Target, a peptidase S24-like protein from an unclassified Sarcina (possibly one domain of it): MTFEDILARDGKLVYKTRGVSMEPMLRQNRDLVVIRVPSSRLKKYDVALYKRGDNYVLHRVVGVGDGHYLIRGDNTYTLEIVPDSAVIGVLDGFQRKGRQISADDRGYQTYVCLWDTVYPLRRCGFKCRRLAVRAARKLGILPVIKKMMGRS

Starting binder, a nanobody (VHH): QVQLQESGGGLVQAGGSLRLSCAASGRTSGINVMGWFRQAPGKEREFVAAVYLVTGSTYNADSVKGRFTISRDNAKNTVSLQMNSLKPEDTAVYYCAALGYRRGSFGPRRYWGQGTQVTVSS

Structure prediction before any mutation:
């Protein structure tokens, strides 16, 4: 039984997150996510559960277009264009240490706004790190850098 | 406060077709999924098919894939189930179902119709 079958039957899906793409907000081994069937088109900052090929992805809507969404993980730097038809659910809340936090919670909403606001700086830092690694490889010092980083 | 009215049930020979219809009335603005369940004598009620009212995406149980097609008409608040290649094991009471979400409510609310009998003779 697929996630979309459960959502269509029950109206709700609860599962444990995997991976790091929604850190720091959602962490594997810490959070259970509660997904509902969307009641309307998703809004900016909603977290969409959608299909990418045969995989399920849980990432944040950062833009709303005509017939599609612009979507990015909180801990990723690649924008994805996702058609409305690929979206099967939307984050309703998450459970952390036995407490439920709604997606409508004001503290959560404040975090989301701030996290998105500083995205250009986060992207710039990511690019600078990648450039530094590329330069180190070209100069033949990457093994030394990796050894020093691996010791920390 | 949502009322669901089924129609289109009846008796049909194996291999035949039927089309069920379900009209929703009352406070329907919060309904985001409509679909069908069925219950055969001595069995538990089982999921058949559903459609998302916002996107139009459809989902079918494995037992009816390729034979049953669910469709919607949002303007009329109706959902239809086209049942083709009917088998005696499809004999059941078919229930229209709707799922709704309200602001400030946790979890979905489910609404049921009265049911319509479908009998498939061999």

The site includes the target's helical stretch from E4 to D10, nearby strand residues such as K12, R36, I88 and D92, and the loop from V37 to R41. The nanobody approaches it with all three CDR loops and with framework residues F37 and F47. Residues are numbered sequentially along each chain, not by an antibody scheme. All structures and changes in binding described here are computed, and none was measured in a laboratory. Each mutant is compared with the parent sequence, meaning the best design up to that point.

What do Y52I in CDR2 and R110Y in CDR3 do together?

Result: The pair is predicted to be very harmful, and the parent sequence stays. Binder Y52 rests against target A8, V37 and I88 and hydrogen-bonds to the I88 backbone, while binder R110 hydrogen-bonds to the backbone of target R9. With both replaced, the model cannot place the nanobody reliably. Either mutation could be responsible.

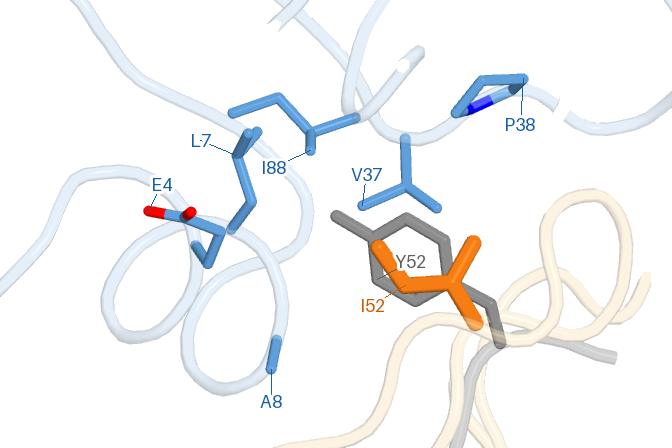
Y52I beside target A8, V37 and I88, with the old side chain gray, the new one orange and the target's residues blue. Dashes in these pictures mark polar contacts in a single prediction; only those that persist from model to model count as bonds in the text.

How does N32W, in CDR1, fare?

Result: It is expected to hurt badly and is dropped. Binder N32 lies against target V37, forming hydrogen bonds with that residue's backbone and with S39. The tryptophan mutant has no dependable binding mode, perhaps because its double ring is too bulky to sit so close to the target loop.

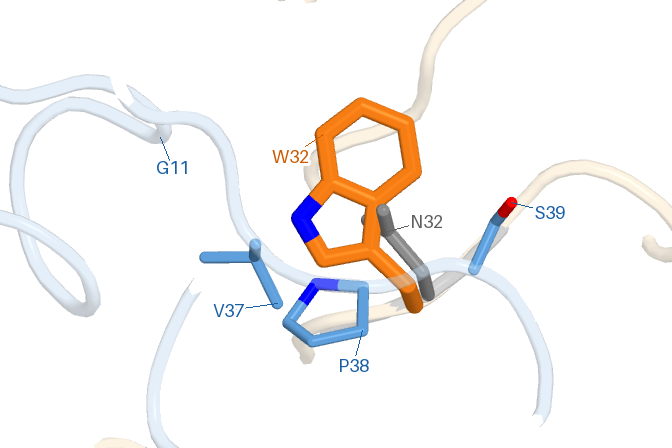
N32W with target V37, P38 and S39.

What about N32L at the same position?

Result: Leucine is also predicted to be very harmful, so N32 remains. The asparagine's contacts with target V37 and S39 give way to an uncertain placement. Leucine is close to asparagine in shape, but its two methyl groups need more room and may fit poorly against the loop's polar backbone.

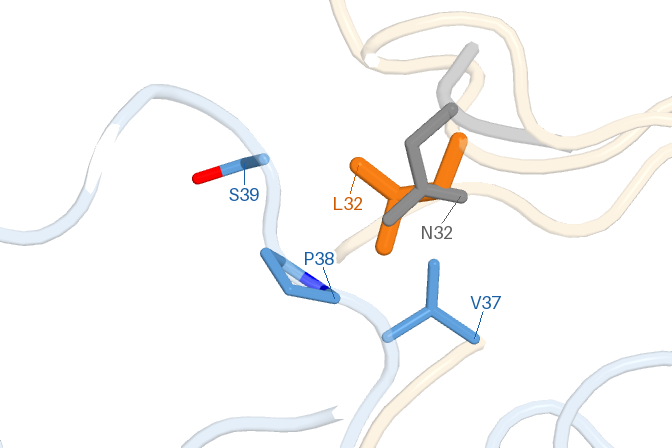
N32L next to target V37, P38 and S39.

What happens with Y52N alone?

Result: This CDR2 mutation is expected to hurt greatly and is not kept. No trustworthy complex emerges. Asparagine can form hydrogen bonds, but it lacks the broad ring with which binder Y52 covers target A8, V37 and I88. That suggests the nonpolar patch needs an aromatic surface.

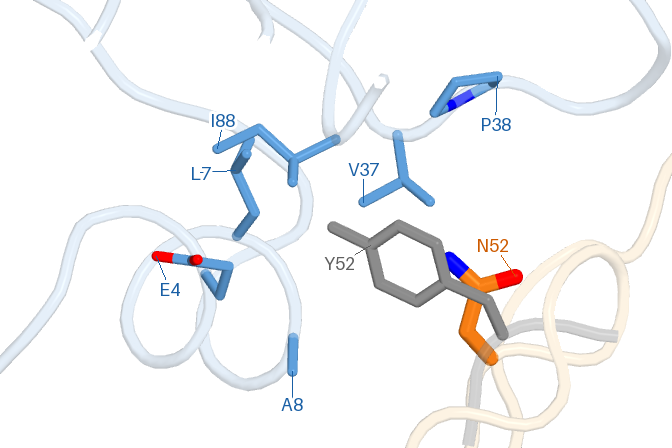
Y52N among target L7, A8, V37 and I88.

What is the effect of L99R, in CDR3?

Result: The prediction is that it is very harmful, leaving the parent sequence unchanged. Binder L99 only grazes target A8, R9, D10 and G11, yet the arginine mutant cannot be positioned with confidence. So light a contact does not explain the loss, though a long, charged side chain may be hard to accommodate there.

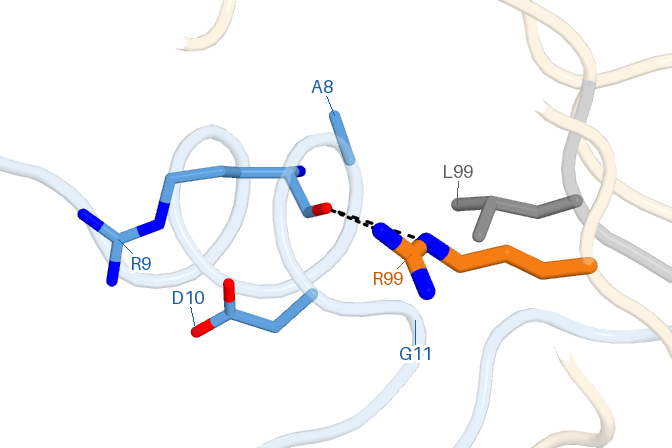
L99R near target A8, R9, D10 and G11.

How does the binder respond to R110D?

Result: The mutation is expected to hurt severely and is set aside. Binder R110 donates a hydrogen bond to the backbone of target R9, and the mutant has no settled position. Aspartate is much shorter and cannot donate that bond. It would also bring a negative charge near target D10.

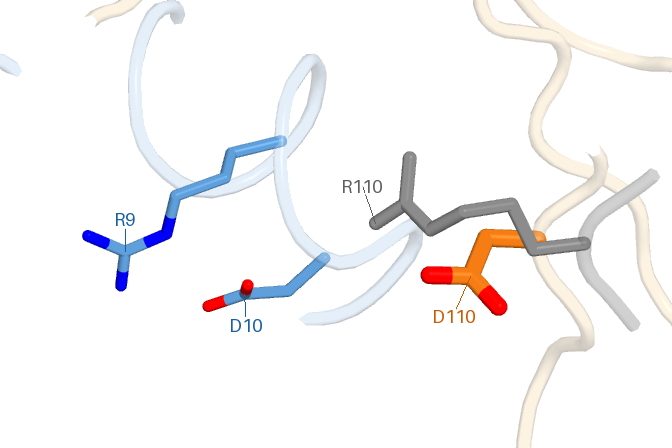
R110D with target R9 and D10.

What does S57N do in CDR2?

Result: It is predicted to be helpful, and this mutant becomes the parent sequence. Binder S57 only brushes target S85, whereas N57 hydrogen-bonds to its backbone. The slightly longer polar side chain probably closes a gap that serine cannot span.

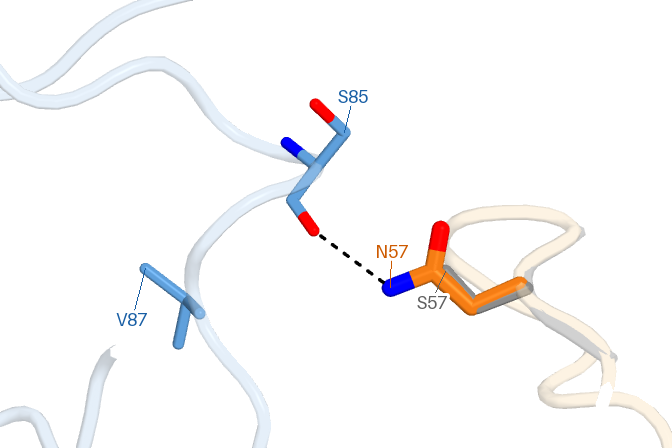
S57N beside target S85 and V87.

What follows from V54P in CDR2 with G107N in CDR3?

Result: Together they are expected to hurt a great deal, and neither is kept. In the parent sequence, binder V54 leans on target S39 and S40, and binder G107 skims target K12. The mutant gives no reliable complex. Adding proline and removing glycine both restrict a backbone, so either loop might be distorted.

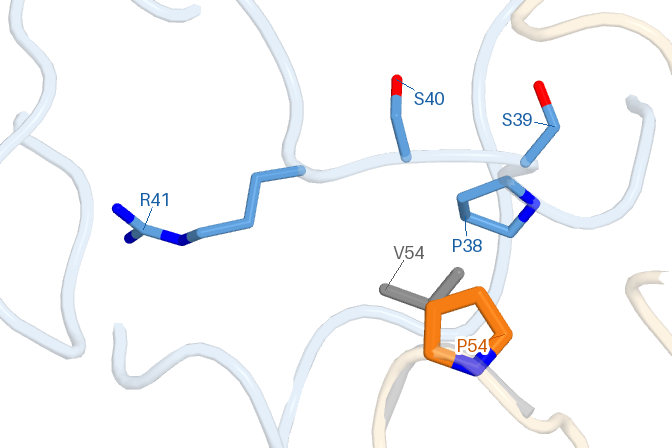
V54P near target S39 and S40, with the mutant laid onto the parent sequence's pose.

How does R110S compare with the parent sequence?

Result: Serine is predicted to be very harmful, so R110 stays. The hydrogen bond to the backbone of target R9 is again replaced by an uncertain placement. Because serine is neutral, charge repulsion cannot be the whole explanation at this position. Arginine's reach and hydrogen-bonding tip probably matter.

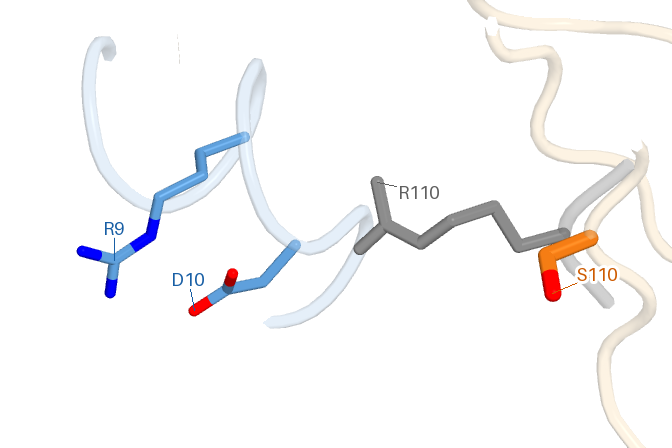
R110S near target R9 and D10, with the mutant laid onto the parent sequence's pose.

What comes of F106H and R110Q, both in CDR3?

Result: This mutant is expected to hurt binding sharply and is discarded. Binder F106 has only a faint contact with target K12, and binder R110 holds the target R9 backbone. No convincing arrangement is found once both change. The other mutations at 110 make losing arginine a plausible cause, but the histidine's share is unknown.

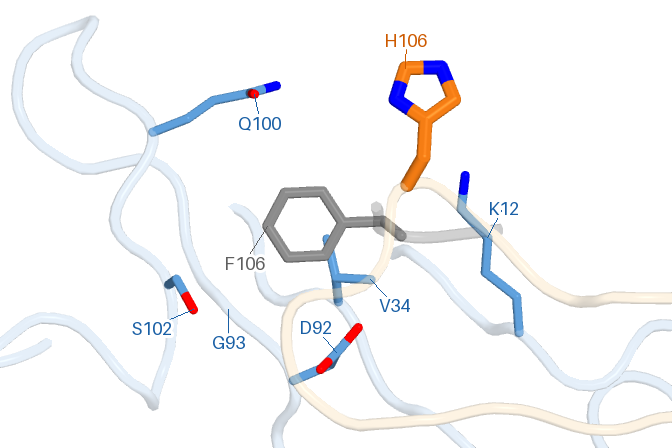
F106H near target K12, V34 and D92, with the mutant laid onto the parent sequence's pose.

What do L99I and Y101F do in CDR3?

Result: Though chemically conservative, the pair is predicted to be very harmful and is not adopted. Binder I99 sits more firmly against target D10 and G11 than leucine does. Binder F101 still meets target R36, but trades the tyrosine's hydrogen bond to target D92 for simple contact. These modest shifts do not account for so large a loss.

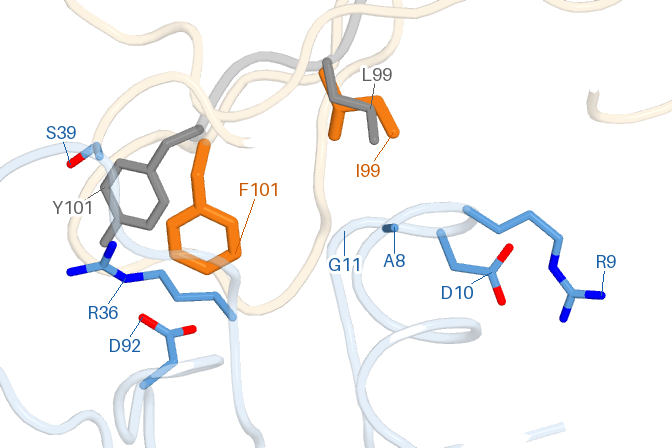
L99I and Y101F with target D10, G11, R36 and D92.

How do Y59E in CDR2 and P108Q in CDR3 turn out?

Result: They are expected to hurt heavily, and the parent sequence stands. Binder Y59 lies along target E4 and A8, and binder P108 against target G11. The mutant's placement is unreliable. Glutamate may be repelled by target E4 and D5, and losing proline may loosen CDR3, but the effects cannot be separated.

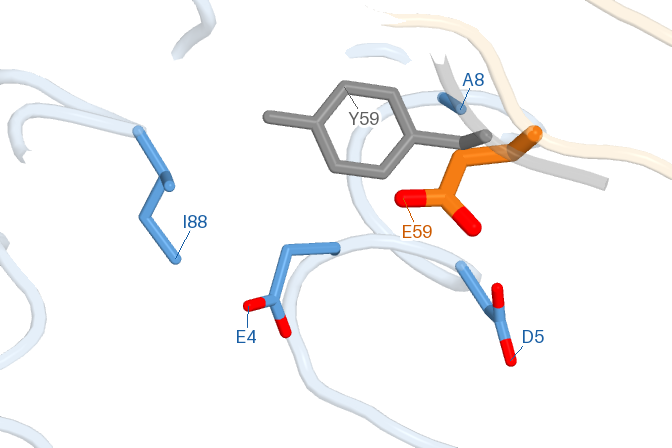
Y59E beside target E4, D5 and A8.

What about L99F with P108E, both in CDR3?

Result: This combination is predicted to be harmful and is dropped. Binder F99 presses on target R9 and D10, but E108 gives up the proline's contact with target G11 and only brushes D10 and K12. Elsewhere, binder F106 gains contact with target Q100 and S102, while binder R103 comes near the like-charged target K43. CDR3 seems to shift, and the added contacts apparently do not compensate.

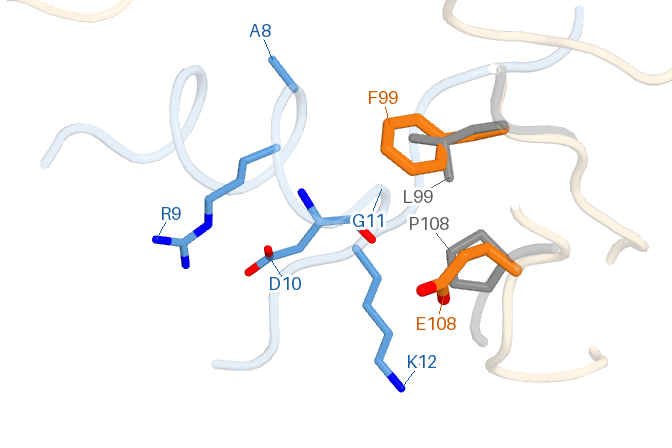
L99F and P108E along target R9, D10, G11 and K12.

What is the outcome of N32K in CDR1 with R103N in CDR3?

Result: The pair is expected to hurt, and neither mutation is carried forward. Binder K32 hydrogen-bonds to the target S39 backbone but loses the asparagine's hold on V37. Binder residue 103 only grazes target D104, before and after. Binder Y101 gains bonds to the backbones of target G11 and V37, but Y52 loses its packing against target I88 and N57 its bond to target S85. The long lysine may be displacing the binder, although it is not tested alone.

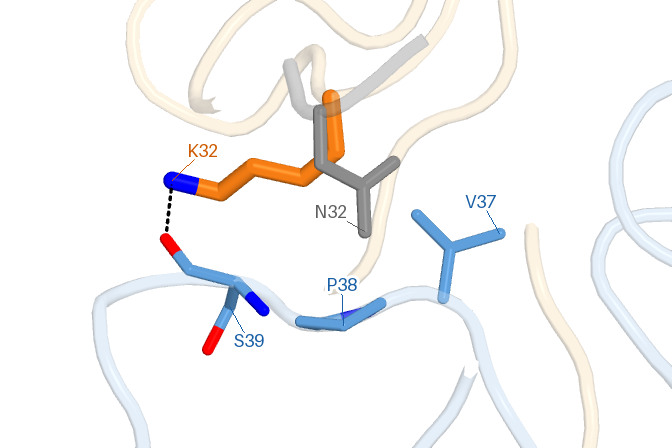
N32K with target V37, P38 and S39.

How do Y52F in CDR2 and Y101V in CDR3 fare?

Result: They are predicted to be helpful, and both join the parent sequence. Binder F52 loses the hydrogen bond to target I88 but keeps a ring against A8 and V37 and now reaches L7. Binder V101 loses the bond to target D92 and touches G11, K12 and R36. Binder N32 gains a bond to the target P38 backbone, R103 moves against the like-charged target R36, and A50 loses contact with target A8. Neither mutation can take sole credit, but both tyrosine hydroxyls appear dispensable in this combination.

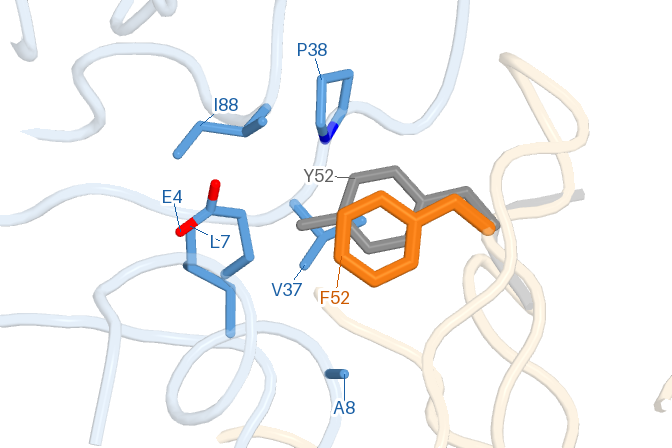
Y52F among target L7, A8, V37 and I88.

What happens when N32A in CDR1 is paired with G107E in CDR3?

Result: This mutant is expected to help and becomes the parent sequence. Binder A32 gives up the backbone bonds to target V37 and P38 while staying against V37 and S39, which suggests that small size matters more here than hydrogen bonding. Binder E107 forms a salt bridge with target K12, where glycine has no lasting contact. Binder F106 now meets target D92 and bonds to it through its own backbone, and A50 returns to target A8, while V101 leaves target G11, K12 and R36. The salt bridge is a plausible contributor, but the gain belongs to the pair.

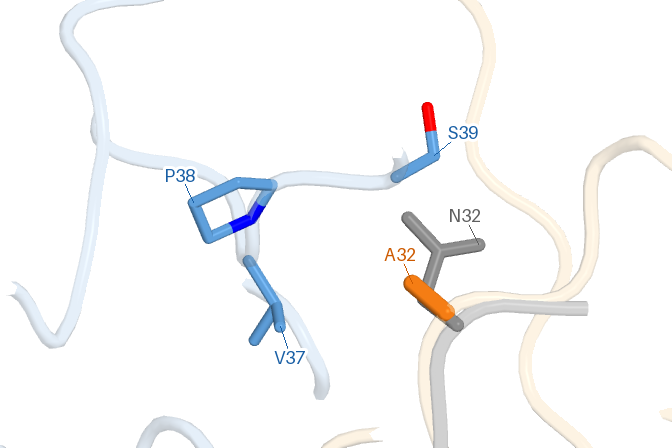
N32A beside target V37, P38 and S39.

What do T55M in CDR2 and R103Y in CDR3 do?

Result: They are predicted to be very harmful and are not kept. Binder T55 only skims target D84 and V87, whereas M55 rests on target P38. Binder Y103 touches target R36, A103 and D104. It escapes the arginine's closeness to positive target R36 and K43, but forfeits its salt bridge with D104. Binder V101 regains target R36, and F106 loses its packing against target D92. The lost salt bridge may outweigh the relief from repulsion, though methionine could also be at fault.

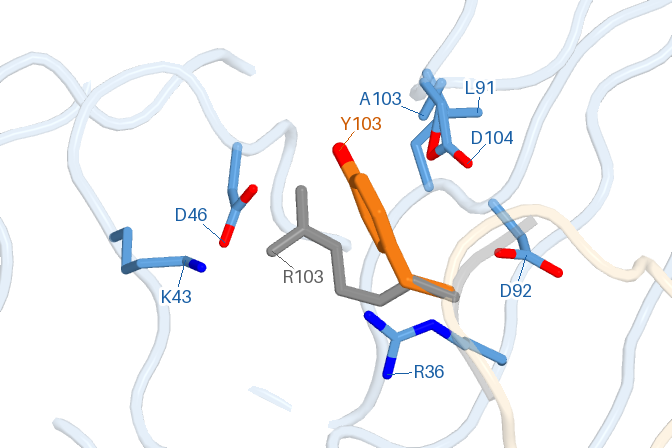
R103Y with target R36, K43, A103 and D104.

The best design overall carries N32A, Y52F, S57N, Y101V and G107E. It is predicted to bind far better than the start, with a confidently modelled interface.

Final binder: QVQLQESGGGLVQAGGSLRLSCAASGRTSGIAVMGWFRQAPGKEREFVAAVFLVTGNTYNADSVKGRFTISRDNAKNTVSLQMNSLKPEDTAVYYCAALGVRRGSFEPRRYWGQGTQVTVSS

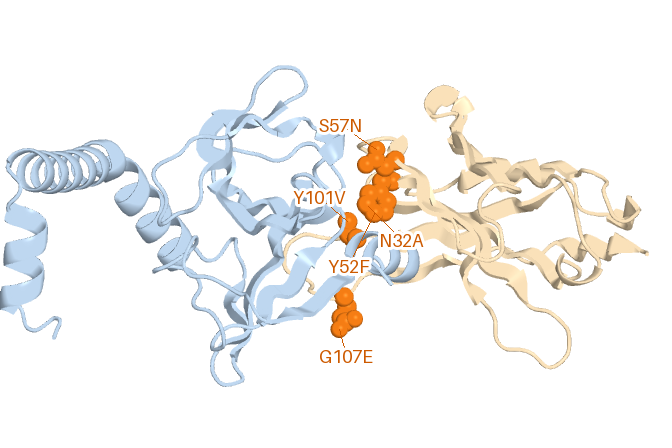
The final complex, with the target pale blue, the binder pale orange and the side chains that differ from the start as orange spheres.

For this target, the predictions favor an aromatic ring at binder position 52, covering target L7, A8, V37 and I88. Binder F37, F47, A50 and Y59 flank it along the target helix. A small side chain suits binder position 32, which lines the target's V37 to S40 loop together with V33 and V54. Asparagine at binder 57 reaches the target S85 backbone, and arginine at binder 110 holds the target R9 backbone. In CDR3, the favored design sets E107 against target K12 and R103 against target D104, with P108 over target G11 and K12, F106 across target V34, D92, G93, Q100 and S102, and a compact V101 by target S39.

The predictions argue against bulky side chains at binder 32, removing the ring at 52, replacing R110, and putting arginine in place of L99. Mutations at binder 54, 55, 59, 103, 106 and 108 lose only in pairs, so they call for caution without being ruled out individually.